# Reading a nanobody interface on a histidine kinase

The surface this nanobody covers belongs to a histidine kinase from a Verrucomicrobiota bacterium. It spans helices and neighbouring loops, where nonpolar side chains lie among charged ones. All structures and outcomes here are computed rather than measured, so they may be mistaken.

Target sequence: MQKKVLIVEDNPELSELLRLNFEEAGFSTGTASNGRDALTQARAFSPDLVLLDLMLPELDGFAVCEILRGDPAMAGVRIVMLTGVSGQLTRYAGLESGADDYVTKPINPELLVAKVRKLLCRSPEGERFISSK

Starting nanobody: QVQLVESGGGSVQAGGSLRLSCAASGSTFSFNTMGWYRQAPGKQRELVAAIRINGAALYADFVKGRFTISRDNAKNTVYLQMNSLKPEDTAVYYCKAIYIPRGGGGEYYEYWGQGTQVTVSS

Structure prediction before any mutation:
Amino acid sequence: MQKKVLIVEDNPELSELLRLNFEEAGFSTGTASNGRDALTQARAFSPDLVLLDLMLPELDGFAVCEILRGDPAMAGVRIVMLTGVSGQLTRYAGLESGADDYVTKPINPELLVAKVRKLLCRSPEGERFISSK
Amino acid sequence: QVQLVESGGGSVQAGGSLRLSCAASGSTFSFNTMGWYRQAPGKQRELVAAIRINGAALYADFVKGRFTISRDNAKNTVYLQMNSLKPEDTAVYYCKAIYIPRGGGGEYYEYWGQGTQVTVSS
């Protein structure tokens, strides 16, 4: 069954780059450019994984992650945060929000695809906090 | 009823500092995130900074280390310390708070302040 990835990113160039790379890798993709649309699309698209930019217009990425985690219909969804260069505090915040991992910008699409494949081969109850470093 | 009241705005010369405060009243609960947005005339409202109840914060790229967000959970208050202010920081600054009820099935509530003007003259 083809895995589904929702890309939540307000930068249209990065969103399109990710979409193309994930579709070429065999994923079905959806997109959202703000936090409210992300919530709507997550429920309509029913993704296996959400790539979630923390810096979103309207509704911040921490809030989006927590809202999704509070929705029982989204219990199995994996969440990977996309973040700017930041220290341990942002990583800690991702773990506290229930995100499965995070990736610092600038993004290497091939490495991100590989990370997503690895996460989607695991049970949601497995490793919840994975350091990329 | 939940109300967010901003204070601390005003006029300052470039290079100056201001500290914004936003106190929430009418709430019997803590907010999952609190933050600051800004809107200059003719521009879209943009996120400046947000902070979780555990103190983890995020900042827009344009902040470049000049602003610091903090919160006092006991007072339901969020602060924005703005240093090295530039004329392009001139905007109305809005406080925002988000409540996500436990067991709410993905429900959430947004609350906005009325805004406080920040003006930075060159």

Numbering runs sequentially along each chain, without an antibody scheme. Every change is to the binder, and each design is built on and compared with the template, the best design so far.

## 1. G105→Y

How does G105→Y alter the way the binder recognises the target? Predicted recognition worsens. This CDR3 glycine only grazes target G70, D71 and P72. Tyrosine rests against P72, as aromatic rings often do with proline, so the contacts leave the loss unexplained.

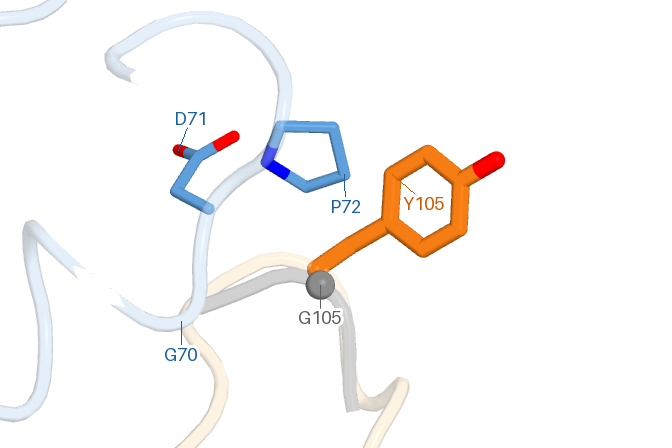
G105→Y beside target G70, D71 and P72, with the old residue gray, the new one orange and the target blue. The close-ups each come from a single predicted structure, whose polar contacts are dashed; a bond that most other predictions lack is treated as absent in the text.

## 2. G105→F

True or false: G105→F strengthens binding. False; predicted binding is essentially unchanged. Phenylalanine also lies against target P72, while binder A56 loses touch with target A93. Neither ring pays off, suggesting that covering this proline offers little. G105 stays.

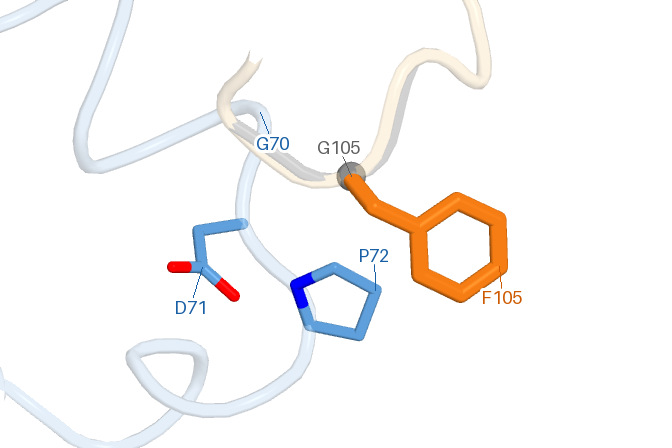
G105→F beside target G70, D71 and P72.

## 3. R52→F and G106→L

Is R52→F with G106→L beneficial, detrimental or neutral? Detrimental, by prediction. In CDR2, phenylalanine keeps contact with target F62 but cannot reproduce arginine's salt bridge to E66. In CDR3, leucine trades glycine's backbone hydrogen bonds to target R43 and G70 for packing around L39, I67, L68 and M74. This design alone cannot separate the effects.

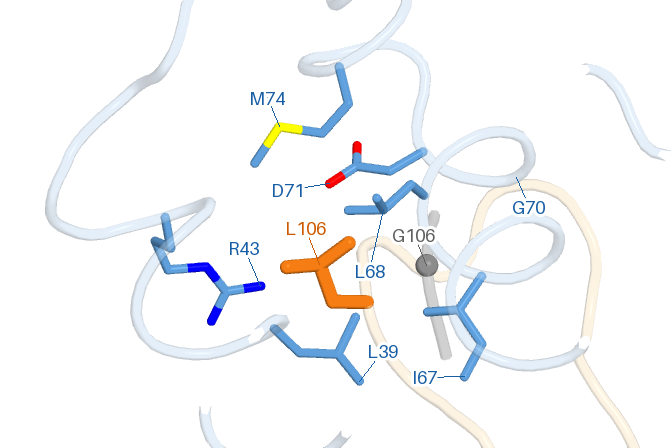
G106→L among target L39, R43, I67, L68 and M74.

## 4. G106→L

Does G106→L alone weaken the interaction? No, the modelled interaction tightens. Leucine packs against target L39, I67, L68, D71 and M74, probably sheltering nonpolar surface that glycine cannot cover. Its backbone bonds to D71, and binder G105 takes over a hydrogen bond to target R43.

This design becomes the template. It also points to R52→F as the liability in design 3.

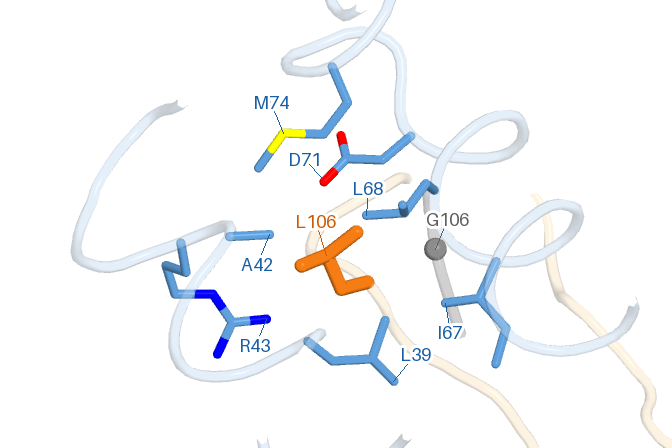
G106→L among target L39, I67, L68, D71 and M74.

## 5. R52→H

How does R52→H alter recognition? Predicted recognition is about the same. Arginine pairs with target E66 but sits near the like-charged R69. Histidine still touches F62 and hydrogen-bonds to E66, which phenylalanine cannot do. A polar partner for E66 may therefore matter more than a full charge. The template keeps R52.

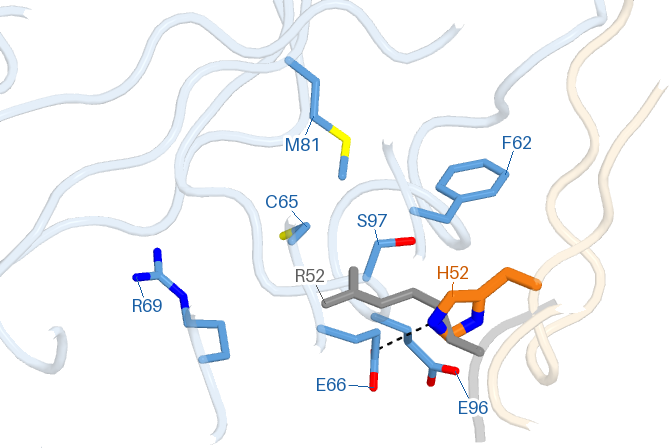
R52→H near target F62, E66 and R69.

## 6. Y59→W and I98→F

True or false: Y59→W with I98→F strengthens binding. False; predicted binding is much weaker. Both original residues touch the target only lightly. Tryptophan in CDR2 now reaches target L89, and phenylalanine in CDR3 meets L59, A63 and I67. However, binder Y37 and G105 lose hydrogen bonds to target D60 and R43. The added bulk may disturb the fit, though neither change is tested alone.

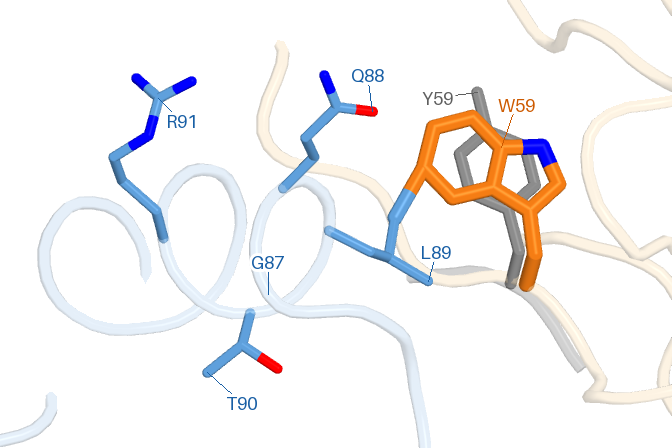
Y59→W beside target Q88, L89 and T90.

## 7. K96→H

Which label suits K96→H: beneficial, detrimental or neutral? Strongly detrimental in the prediction. This CDR3 lysine donates a hydrogen bond to the backbone of target E58, whereas the shorter histidine makes no lasting contact. Binder G105 also loses its bonds to target R43 and D71. Lysine's reach toward this acidic loop likely helps seat the binder, and it stays.

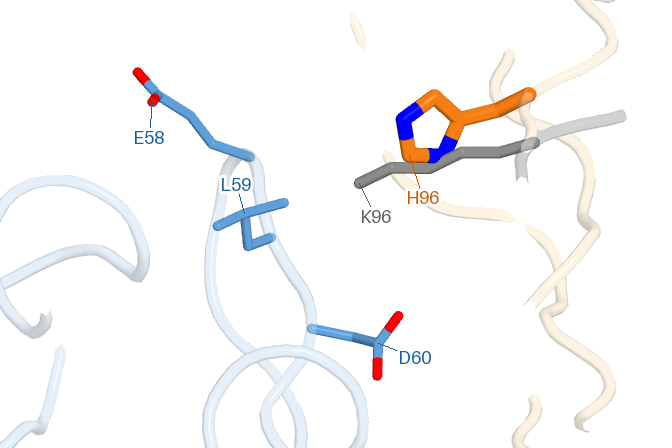
K96→H beside target E58, L59 and D60.

## 8. T33→V, I51→K, L58→Y and G104→S

Do T33→V, I51→K, L58→Y and G104→S together weaken the interaction? Yes, the predicted interaction is far weaker. In the template, T33 in CDR1 lies against target F62 and E66, and L58 in CDR2 against L54, M55 and F62. Binder I51 and G104 hardly reach the target. The variant has no reliably modelled placement, so its contacts cannot identify a cause.

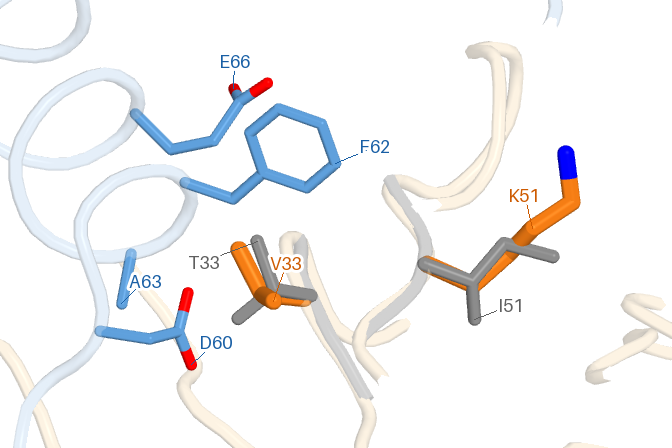
T33→V and I51→K, laid onto the template's pose near target D60, F62, A63 and E66.

## 9. Y59→G and G104→R

How do Y59→G and G104→R alter recognition? Modelled recognition worsens. Both positions make only glancing contact before and after, yet binder Y37 and G105 lose hydrogen bonds to target D60, R43 and D71. Adding or removing a glycine alters backbone freedom, so an indirect effect on loop shape is plausible.

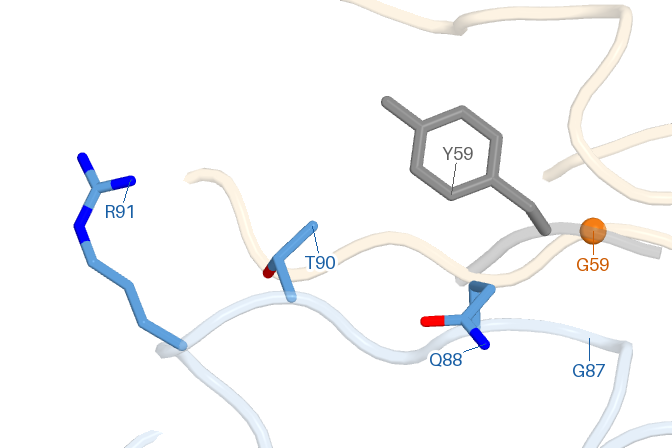
Y59→G near target G87, Q88 and T90.

## 10. L58→Y, Y59→F, K96→R and L106→D

True or false: L58→Y, Y59→F, K96→R and L106→D together strengthen binding. False; predicted binding falls sharply. No dependable bound arrangement emerges. Aspartate would put a charge where leucine meets target L39, I67 and L68, close to acidic D71. That is a chemical concern, but the design also alters the binder's contacts with target F62 and E58, so blame cannot be assigned.

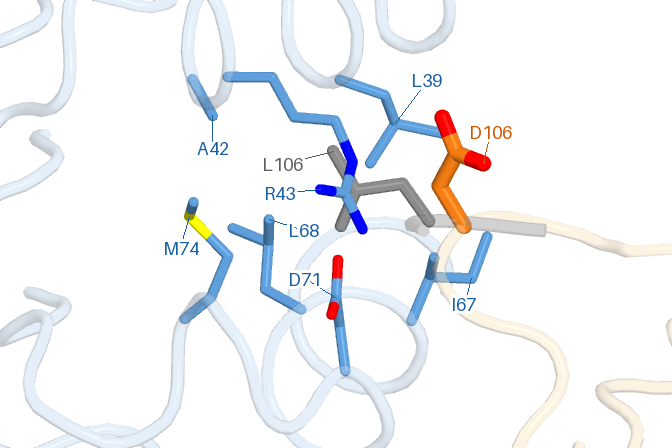
L106→D with target L39, R43, I67, L68 and D71.

## 11. L58→M and G104→K

Is L58→M with G104→K beneficial, detrimental or neutral? The prediction is detrimental. Methionine keeps leucine's contacts with target L54 and F62 but exchanges M55 for D60. Lysine finds no steady partner, and neighbouring G105 loses its bonds to target R43 and D71. Those bonds also vanish in design 9, so replacing G104 is a suspect, though never isolated.

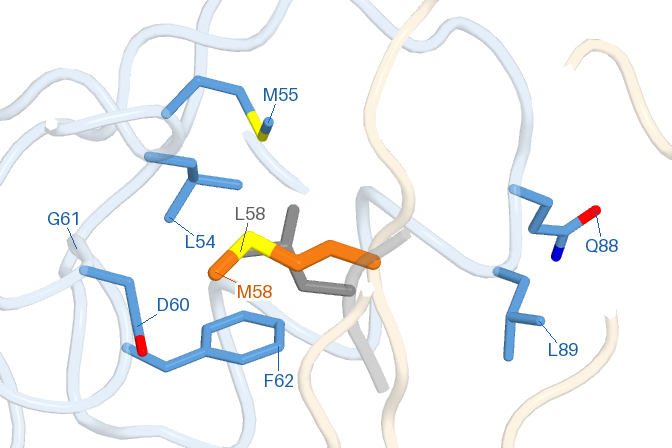
L58→M among target L54, M55, D60 and F62.

## 12. N32→K and L106→Q

Do N32→K and L106→Q weaken the interaction? Yes, the computed interaction weakens greatly. In CDR1, asparagine rests on target E66, while lysine scarcely touches it despite their opposite charges. Glutamine gains a hydrogen bond to target R43 but gives up leucine's packing on L68 and M74. A polar amide may suit that patch poorly, although either change could be responsible.

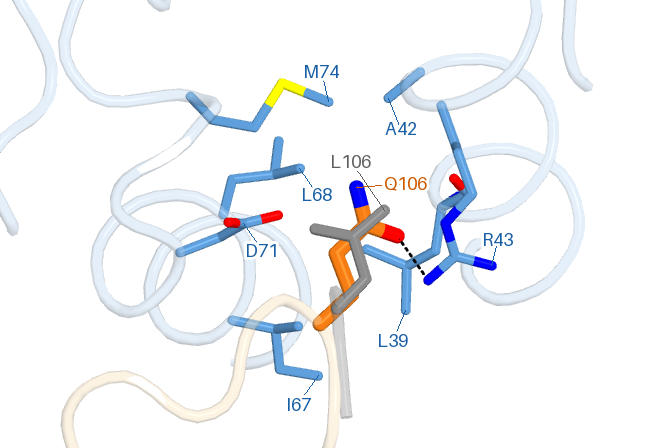
L106→Q among target L39, R43, I67, L68 and M74.

## 13. T28→I, L58→A, I98→V and E110→D

How do T28→I, L58→A, I98→V and E110→D alter recognition? Predicted recognition improves. Position 28 in CDR1 stays clear of the target. Alanine retains target L54 and F62 while releasing M55, valine settles against L59 and A63 where isoleucine only brushed them, and aspartate in CDR3 preserves the salt bridge to R36.

Binder T33 gains a hydrogen bond to target D60, although Y37 loses its bonds to the target backbone. Smaller side chains may allow closer seating, but the credit belongs to the group. All four changes enter the template.

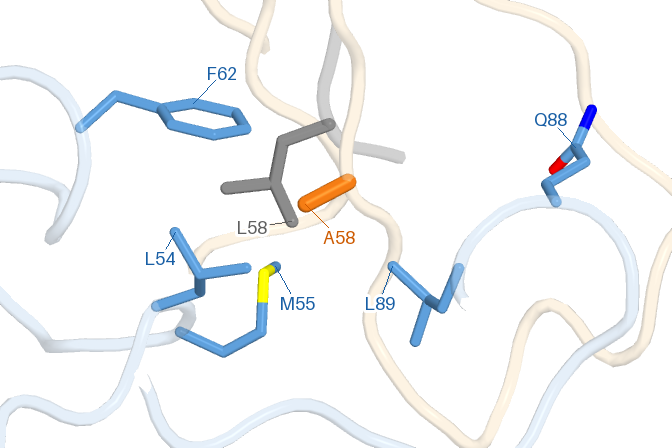
L58→A beside target L54, M55 and F62.

## 14. F31→P and R52→H

True or false: F31→P with R52→H strengthens binding. True, predicted binding improves. Histidine again replaces the salt bridge to target E66 with a hydrogen bond, keeping contact with F62 and S97. Binder N32 gains packing on target E66, and binder A56 on F62.

Position 31 makes no steady contact with either residue, but proline may stiffen CDR1. Since R52→H was neutral on an earlier template, the gain could reflect proline, the new background or the combination. Both changes are kept.

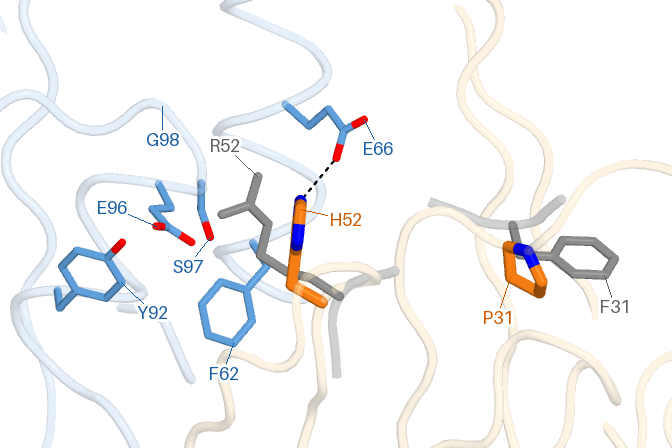
R52→H and F31→P, shown with target F62, E66, E96 and S97.

## 15. N32→L

Which label suits N32→L: beneficial, detrimental or neutral? Detrimental, as modelled. In this template, asparagine both touches and hydrogen-bonds to target E66. Leucine keeps only the touch, and binder H52 and I100 lose packing on target S97 and A63. The carboxylate seems to prefer a compact polar neighbour, so N32 remains.

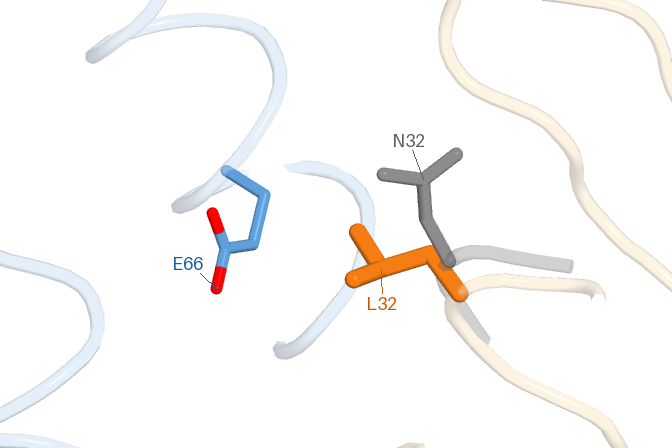
N32→L beside target E66.

## 16. N54→S and L106→G

Do N54→S and L106→G weaken the interaction? No, the predicted interaction is essentially unaffected. In CDR2, serine touches target E96 in place of asparagine's hydrogen bond to S97. Glycine surrenders leucine's packing but restores backbone bonds to target R43 and G70. Leucine's earlier advantage may depend on context, or serine may offset its loss. The template stands.

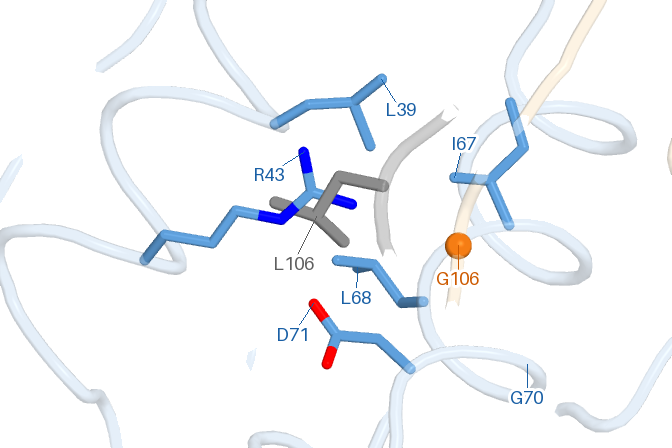
L106→G near target L39, R43, I67, L68 and G70.

## What this target asks of a binder

The best design is number 14, carrying T28→I, F31→P, R52→H, L58→A, I98→V, G106→L and E110→D. It is predicted to bind far better than the start, with a confidently modelled interface.

Final nanobody: QVQLVESGGGSVQAGGSLRLSCAASGSIFSPNTMGWYRQAPGKQRELVAAIHINGAAAYADFVKGRFTISRDNAKNTVYLQMNSLKPEDTAVYYCKAVYIPRGGGLEYYDYWGQGTQVTVSS

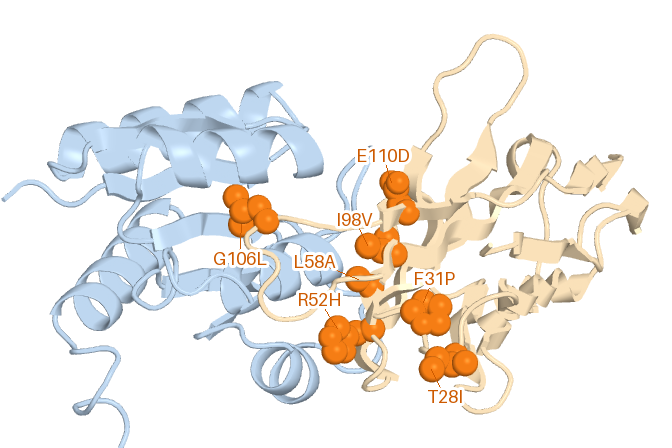
The final complex, with the target pale blue, the binder pale orange and side chains that differ from the start as orange spheres.

The predictions favor modest nonpolar side chains over the target's hydrophobic surface: binder A58 against L54 and F62, and V98 and I100 around A63, with Y108 covering target L39, L59 and I67. Leucine at binder 106 suits the patch around target L39, I67 and L68, though glycine can serve through backbone bonds.

They also favor well-placed polar partners: binder N32 and histidine or arginine at 52 for target E66, T33 for D60, K96 for the E58 backbone, and an acid at 110 for R36.

They argue against leaving binder 32 or 52 unable to hydrogen-bond, shortening K96 to histidine, or adding rings at 105. With less certainty, since these changes come only in combinations, they also discourage bulky aromatics at 58 and 98, polar side chains at 106, and replacing Y59 or G104.